Biochemist: The target is a bacterial acylphosphatase: MPEPTERLEAVVTGRVQGVGFRRYVARWARRLALAGWVRNEPDGSVRLVAEGDRAALDRLTRLLWGGPPTADVEAVQGDRGPTEGEGGFRIDR

The starting nanobody, numbered sequentially, is: QVQLVESGGGLVQAGGSLRLSCAASGSISNIKFLGWYRQAPGKQRELVAAIVRSGKLLYADSVKGRFTLSRDNAKNTVYLQMNSLKPEDTAVYYCNVDTDDPYWGQGTQVTVSS

The two are predicted to dock like this:
């Protein structure tokens, strides 16, 4: 039985903008063969979508808690669901 | 190459305590995530407790107030003190360290009898 890919939708809060967080997410997402995007939100959070296998999404979630050295992550809120057909991984601003 | 060795599992009556240890062989730098997961038969592996890069401690809601995560950097070891154990805590407990690469221990069985 083939394992379907999943979609992670996540919001990361804390001191996470202006600290290289989006580049960090994009670097890891690409290494993990995940498709999706990451962006800064007006409220100071970082939002991302990633699609791929479950193990890769689990790894990315742990990496979000780590962040780049200059970040201070307070919370990671994430939901899983079916894929919506993301292509490549991009920084969406 | 880093190897993680868990110890301290075993059989204990409900209400009892255990202390799990996870010792790392070799030098570990740039730790992004360090903690414990558990997996009961027929269930998905779940996070129990972790120390993230900032030093913040995370605990699953089901263990808050009963479990305490700590580490001894001089011994390159992380501990999970588990108090007020319940049969629901029965699982294989795995140590996890994430750097640029993920590392997992082989697991240690914890069994809590009523």
């Amino acid at each position: 039985m083939p394992e379907p890919t999943e979609r992670l939708e996540a919001v990361v809060t804390g001191r996470v903008q202006g600290v290289g967080f989006r580049r960090y997410v994009a670097r890891w997402a690409r290494r993990l063969a995940l498709a999706g995007w990451v962006r800064n939100e007006p409220d100071g959070s970082v939002r991302l979508v990633a699609e791929g296998d479950r193990a890769a999404l689990d790894r990315l979630t742990r990496l979000l808690w780590g962040g780049p050295p200059t970040a201070d992550v307070e919370a990671v809120q994430g939901d899983r669901g079916p894929t919506e057909g993301e292509g490549g991984f991009r920084i969406d601003r | 190459q880093v190897q993680l060795v868990e110890s301290g599992g075993g059989l204990v009556q409900a209400g009892g305590s255990l202390r799990l240890s996870c010792a790392a062989s070799g030098s570990i730098s740039n730790i992004k995530f360090l903690g414990w997961y558990r997996q009961a038969p027929g269930k998905q592996r779940e996070l129990v407790a972790a120390i993230v890069r900032s030093g913040k401690l995370l605990y699953a809601d089901s263990v808050k107030g009963r479990f305490t995560l700590s580490r001894d950097n001089a011994k390159n070891t992380v501990y999970l003190q588990m108090n007020s154990l319940k049969p629901e805590d029965t699982a294989v407990y795995y140590c996890n360290v994430d750097t640029d690469d993920p590392y997992w221990g082989q697991g240690t069985q914890v069994t809590v009898s009523s």

Structural biologist: Every structure and binding effect here is inferred by computation, not observed.

Biochemist: Rate the binder's aspartate 98 to glutamate as positive, negative or null for affinity.

Structural biologist: Positive, by prediction. In CDR3, Asp98 forms a salt bridge with the target's helical Arg62. Glu98 keeps it and also pairs with and packs against Arg59, probably thanks to its extra reach. This variant becomes the incumbent, the design to beat.

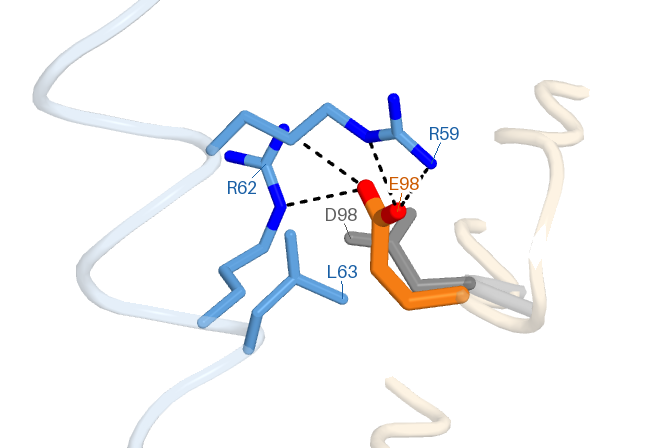
Aspartate 98 to glutamate near target Arg59, Arg62 and Leu63, with the old side chain gray, the new orange and target residues blue. These views use one predicted model apiece and draw its polar contacts as dashes; only those that persist from model to model count as bonds in the text.

Biochemist: Do arginine 53 to serine, asparagine 96 to glycine and aspartate 100 to serine together gain affinity?

Structural biologist: No, predicted affinity falls sharply. In CDR2, Ser53 still hydrogen-bonds to the target's Gly66 backbone but loses arginine's packing there and its bond to Gly67. In CDR3, Gly96 gives up a hydrogen bond to target Arg62, and Ser100 a backbone bond to Arg59. The blame cannot be divided.

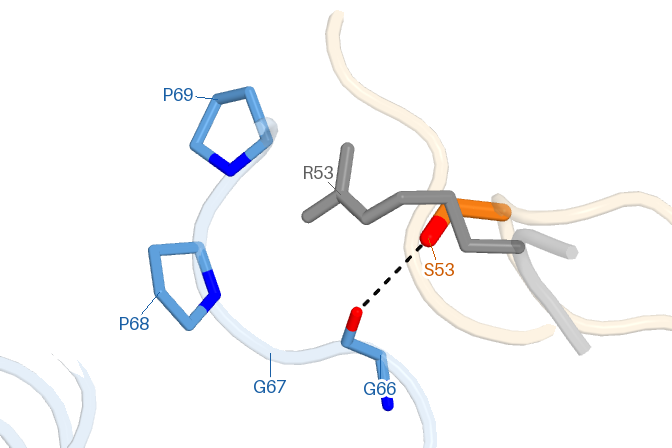
Arginine 53 to serine beside target Gly66, Gly67, Pro68 and Pro69.

Biochemist: Can leucine 58 to proline, glutamate 98 to aspartate and aspartate 100 to leucine be considered beneficial?

Structural biologist: No, the set is computed to be very detrimental, with no reliable bound structure. It alters CDR2's contact with target Trp65, shortens the acid serving Arg59 and Arg62, and removes a charge near Arg31. Any of these could matter.

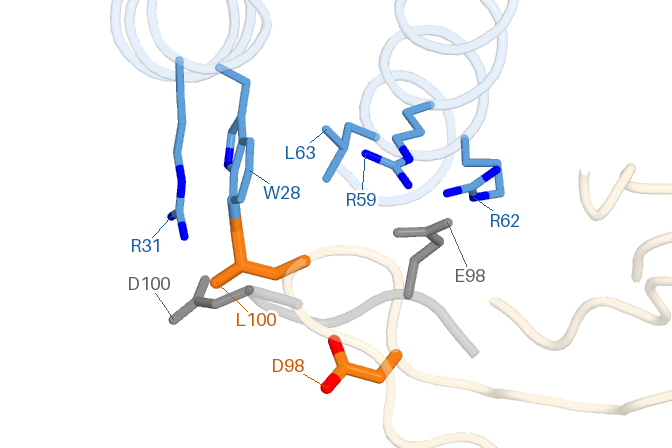
Glutamate 98 to aspartate and aspartate 100 to leucine, with target Trp28, Arg31, Arg59 and Arg62.

Biochemist: How do you rate lysine 32 to tyrosine with valine 52 to isoleucine?

Structural biologist: Positive, most likely. In CDR1, Lys32 lies against the target's Tyr24, Leu63 and Gly66. Tyr32 trades Gly66 for Trp28, plausibly because a ring suits this aromatic patch. In CDR2, Ile52 rests on target Trp65 as valine does. Neither earns sole credit, and both enter the incumbent.

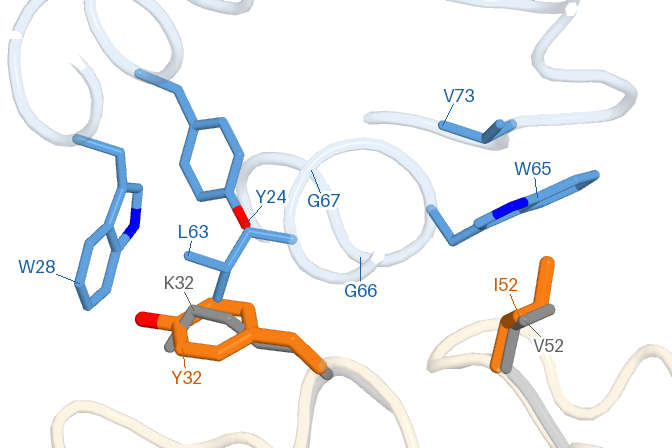
Lysine 32 to tyrosine and valine 52 to isoleucine, with target Tyr24, Trp28, Leu63 and Trp65.

Biochemist: Is asparagine 96 to glycine, alone, a gain-of-affinity mutation?

Structural biologist: No, it reduces predicted affinity. Asn96 only grazes target Arg62 here, and glycine makes no lasting contact. So small a loss explains little, though glycine might also loosen the base of CDR3.

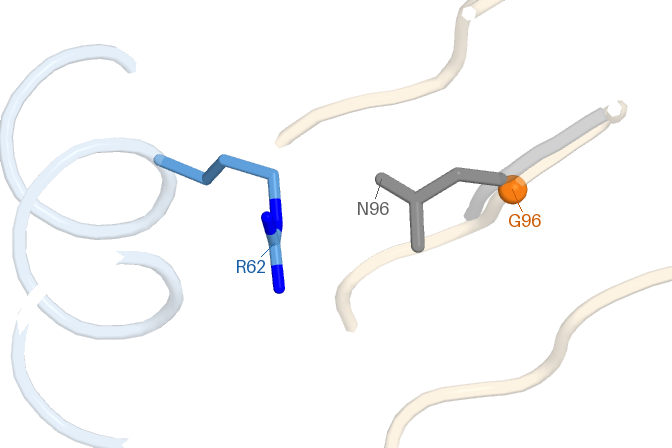
Asparagine 96 to glycine near target Arg62.

Biochemist: Would asparagine 96 to tryptophan benefit engagement?

Structural biologist: No, it is modelled as detrimental. Trp96 leans on target Arg62, but the binder's Trp104 stops doing so. The bulky ring may simply displace an existing contact.

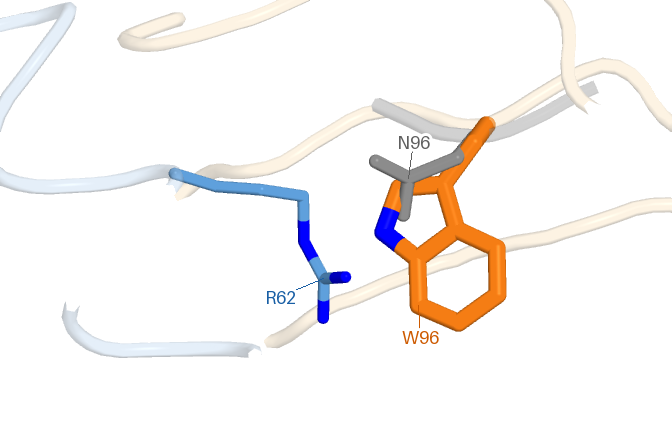
Asparagine 96 to tryptophan near target Arg62.

Biochemist: Rate glutamate 98 to leucine.

Structural biologist: Strongly negative in the prediction, and no convincing complex emerges. Leucine cannot replace the salt bridges to target Arg59 and Arg62, which suggests that this charge anchors the interface.

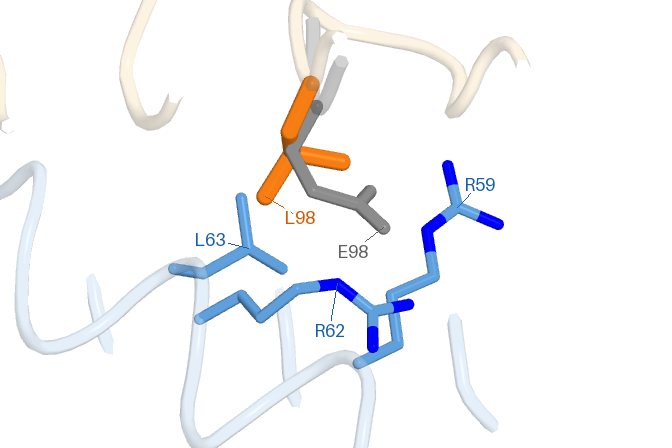
Glutamate 98 to leucine, with target Arg59, Arg62 and Leu63.

Biochemist: Does leucine 58 to asparagine with aspartate 101 to glutamate raise affinity?

Structural biologist: No, a steep drop is expected. Asn58 still meets target Trp65, though a polar amide probably suits that ring less. In CDR3, Glu101 loses aspartate's salt bridge to target Arg31, which the binder's Asp100 picks up. Glu98 also stops packing against target Arg59.

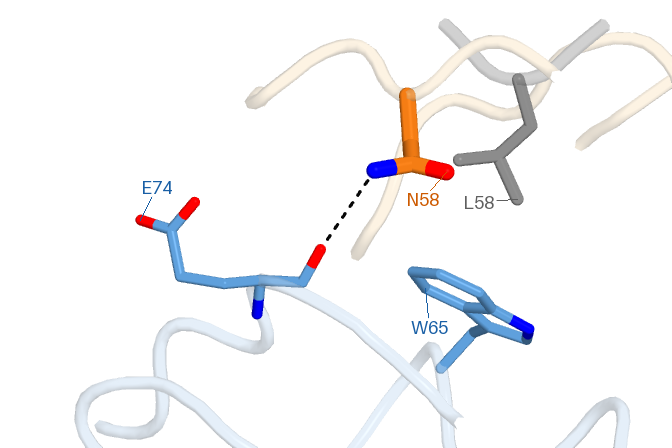
Leucine 58 to asparagine, with target Trp65 and Glu74.

Biochemist: Are serine 54 to tyrosine and glutamate 98 to tyrosine beneficial together?

Structural biologist: No, they are predicted to be highly detrimental, leaving the binding mode uncertain. Ser54 in CDR2 merely brushes target Asp72. Losing the acid at 98 again is the likelier cause, although this pair cannot establish that.

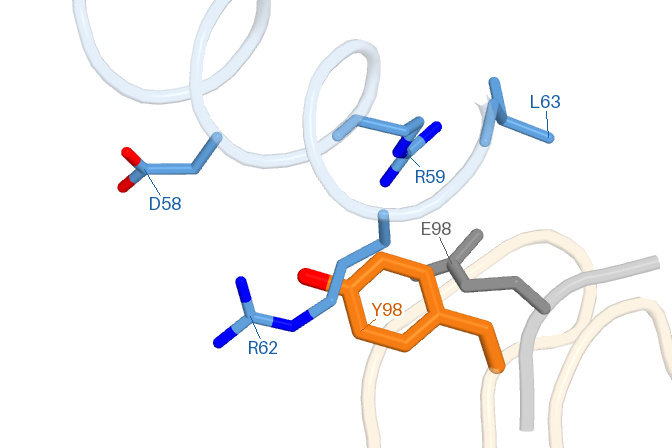
Glutamate 98 to tyrosine, with target Asp58, Arg59, Arg62 and Leu63.

Biochemist: Rate isoleucine 52 to methionine, aspartate 101 to tyrosine and proline 102 to aspartate.

Structural biologist: Very negative, most likely. Met52 extends from target Trp65 to Val73, and Asp102 in CDR3 adds a salt bridge to Arg62. But Tyr101 forfeits the pairing with target Arg31, while the binder's Phe33 and Glu98 lose packing on Arg62 and Arg59 respectively. New contacts apparently fail to offset those losses.

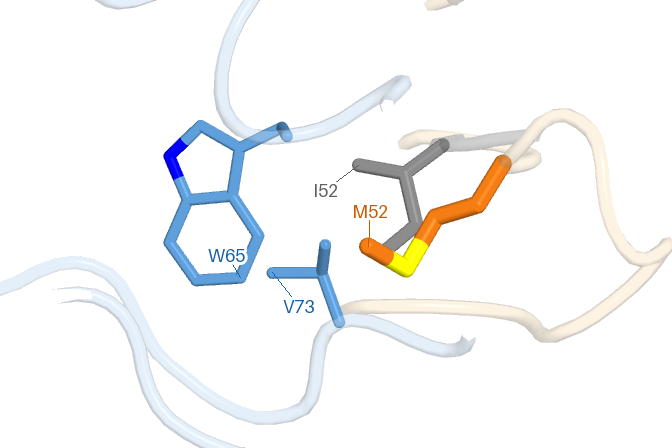
Isoleucine 52 to methionine, with target Trp65 and Val73.

Biochemist: Is proline 102 to serine a gain?

Structural biologist: Yes, computed affinity improves, and Ser102 joins the incumbent. Both residues sit against target Arg59, and the binder's Asp101 actually loses its salt bridge to Arg31, so the contacts do not explain the gain.

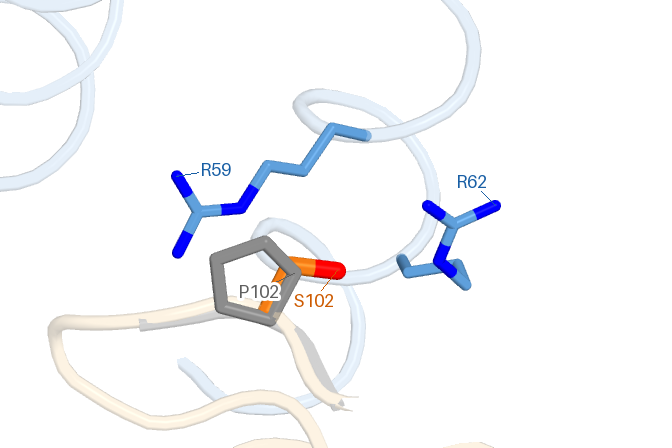
Proline 102 to serine, with target Arg59 and Arg62.

Biochemist: Do phenylalanine 33 to tryptophan, lysine 56 to arginine and aspartate 100 to glutamate help engagement?

Structural biologist: Yes, they are predicted to help, and all are kept. In CDR1, Trp33 covers target Arg62 and Trp65, like phenylalanine. In CDR2, Arg56 retains lysine's salt bridges to target Asp72 and Glu74 and adds a hydrogen bond to the Val73 backbone. Glu100 keeps its backbone bonds, gains salt bridges to target Arg27 and Arg31, and touches Trp28. The binder's Asp101 regains Arg31 too. Longer reach at 100 looks useful, but no mutation is isolated.

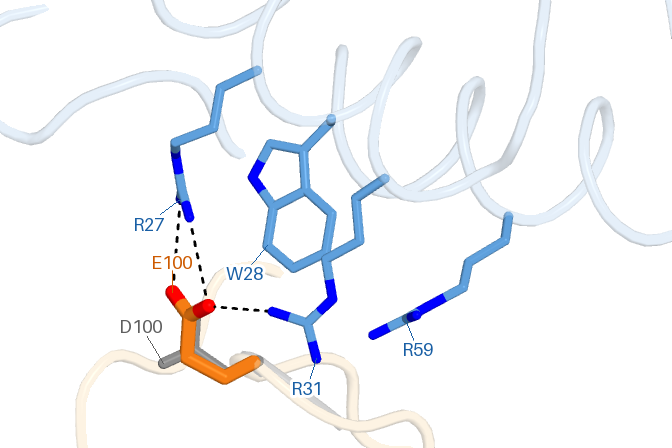
Aspartate 100 to glutamate, with target Arg27, Trp28, Arg31 and Arg59.

Biochemist: Where does leucine 58 to phenylalanine rate?

Structural biologist: Negative, by prediction. Either side chain contacts target Trp65, but with phenylalanine the binder's Arg56 loses its bond to the Val73 backbone. The larger ring may nudge that neighbor aside.

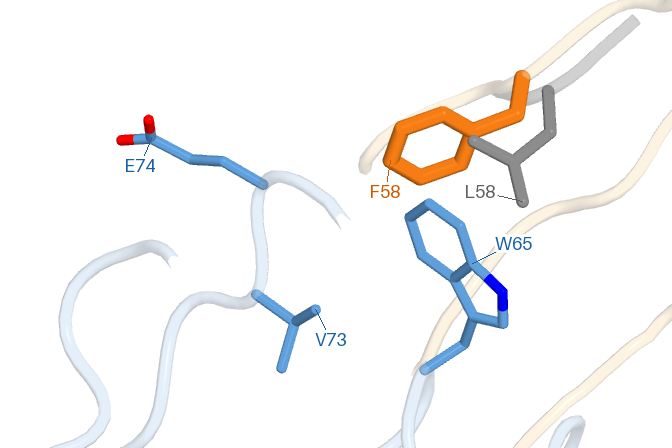
Leucine 58 to phenylalanine, with target Trp65, Val73 and Glu74.

Biochemist: Does tryptophan 33 to isoleucine with glutamate 98 to tryptophan improve affinity?

Structural biologist: No, modelled affinity plunges, and the binder finds no dependable placement. Both the ring over target Arg62 and Trp65 and the acid pairing with Arg59 and Arg62 are gone.

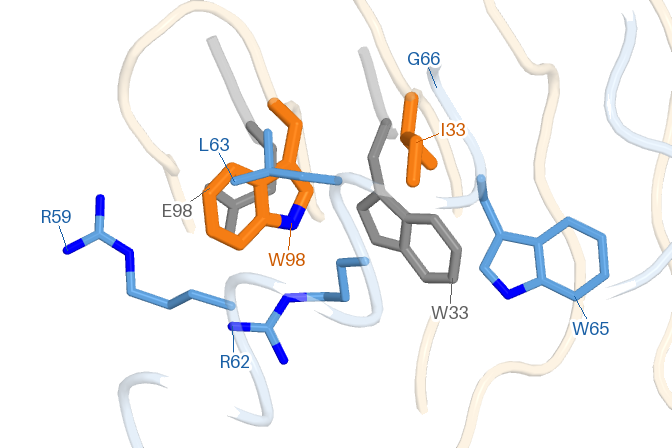
Tryptophan 33 to isoleucine and glutamate 98 to tryptophan, with target Arg59, Arg62 and Trp65.

Biochemist: Can tryptophan 33 to glutamate be regarded as beneficial?

Structural biologist: No, it is predicted to be severely detrimental, with no trustworthy docked structure. An acid might seem apt near target Arg62, but this position apparently needs a broad ring against both that arginine and Trp65.

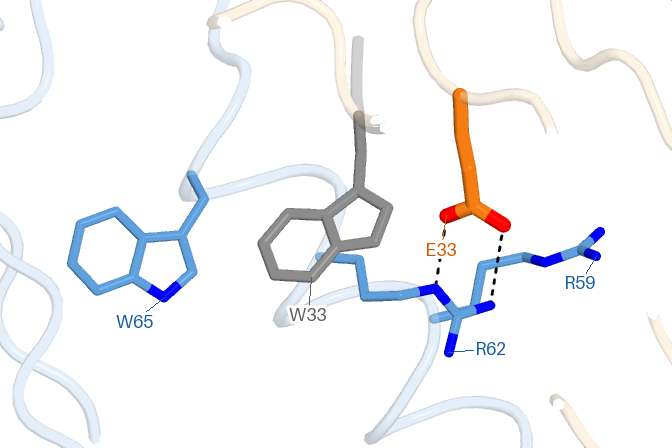
Tryptophan 33 to glutamate, with target Arg59, Arg62 and Trp65.

Biochemist: Rate isoleucine 52 to leucine, asparagine 96 to tyrosine and aspartate 101 to tyrosine.

Structural biologist: Strongly negative, most likely. Leu52 adds target Val73 to its Trp65 contact, and Tyr96 packs against Arg62 while keeping the hydrogen bond Asn96 makes in this incumbent. However, Tyr101 loses the salt bridge to target Arg31, and the binder's Arg53, Arg56 and Glu98 all shed contacts. No single culprit can be named.

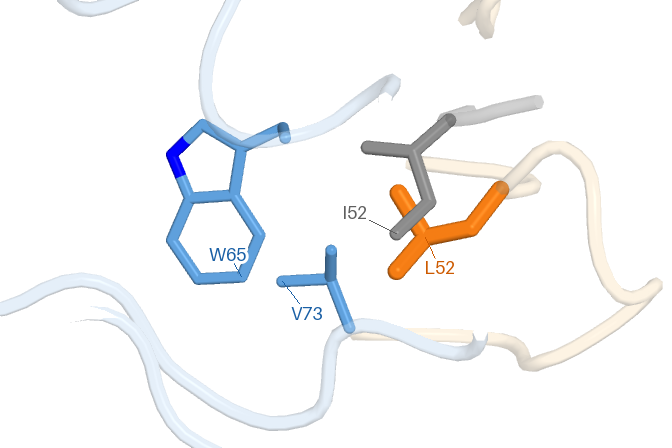
Isoleucine 52 to leucine, with target Trp65 and Val73.

Biochemist: Is arginine 53 to leucine a gain-of-affinity mutation?

Structural biologist: No, expected affinity declines. Arg53 lies along the target loop at Gly66, Pro68 and Pro69 and hydrogen-bonds to the Gly67 backbone. Leucine keeps Gly66 and Pro69 but loses the rest, presumably because it is shorter and its side chain cannot donate a hydrogen bond.

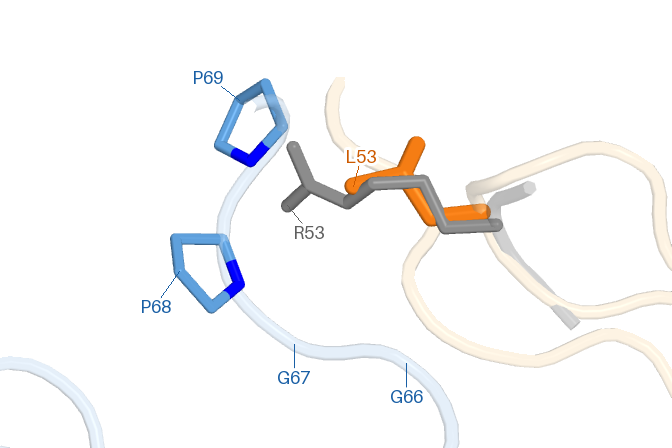
Arginine 53 to leucine beside target Gly66, Gly67, Pro68 and Pro69.

Biochemist: Would tryptophan 33 to phenylalanine, glutamate 98 to aspartate and serine 102 to proline be beneficial?

Structural biologist: No, these reversions are computed to be very detrimental. Phe33 and Pro102 keep the same target partners, and Asp98 still pairs with Arg59 and Arg62, losing only the packing against Arg59. That hardly explains so large a drop, though it agrees with the earlier gains from Glu98 and Ser102.

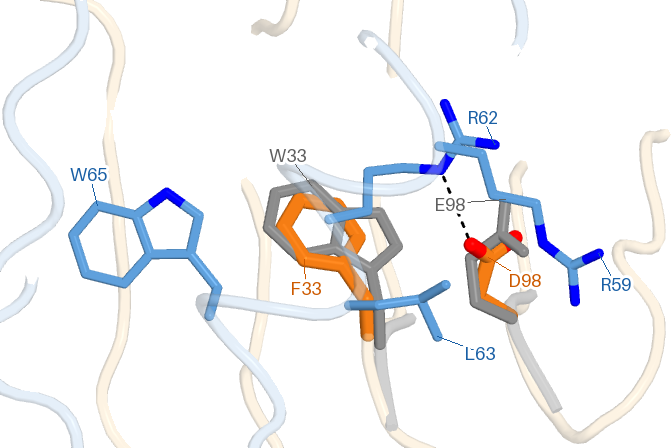
Glutamate 98 to aspartate and tryptophan 33 to phenylalanine, with target Arg59, Arg62, Leu63 and Trp65.

Biochemist: Which design is best overall?

Structural biologist: The incumbent carrying Tyr32, Trp33, Ile52, Arg56, Glu98, Glu100 and Ser102, with a confidently modelled interface and much better predicted binding than the start: QVQLVESGGGLVQAGGSLRLSCAASGSISNIYWLGWYRQAPGKQRELVAAIIRSGRLLYADSVKGRFTLSRDNAKNTVYLQMNSLKPEDTAVYYCNVETEDSYWGQGTQVTVSS

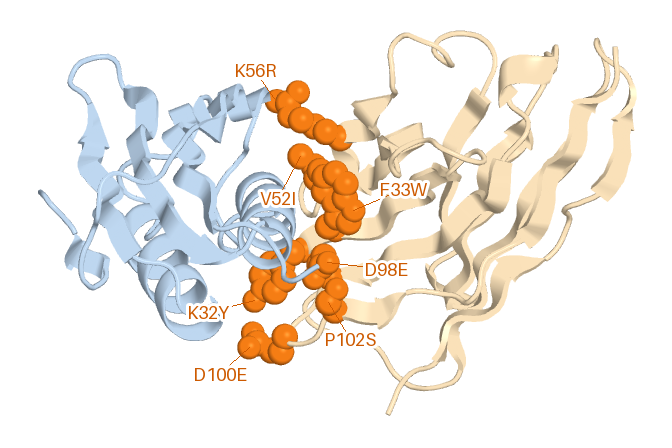
The final complex, with the target pale blue, the binder pale orange and side chains differing from the start as orange spheres.

Biochemist: What does this target want from a binder?

Structural biologist: The predictions favor an acidic CDR3 facing the target's helical arginines: above all Glu98 for Arg59 and Arg62, with Glu100 for Arg27 and Arg31, and Asp101 for Arg31. They also prefer Asn96, and serine over proline at 102.

In CDR1 they favor aromatics, with Tyr32 on the target's Tyr24, Trp28 and Leu63, and Trp33 across Arg62 and Trp65. In CDR2, aliphatic Ile52 and Leu58 meet target Trp65, Arg53 follows the glycine-proline loop, and Arg56 pairs with Asp72 and Glu74. Support for binder positions 32, 52, 56, 100 and 101 comes only from combined mutations.

They argue against removing the charge at 98, replacing the ring at 33 with an acid, shortening Arg53, or adding bulk at 58 or 96, where a larger side chain seems to cost a neighbor its contact.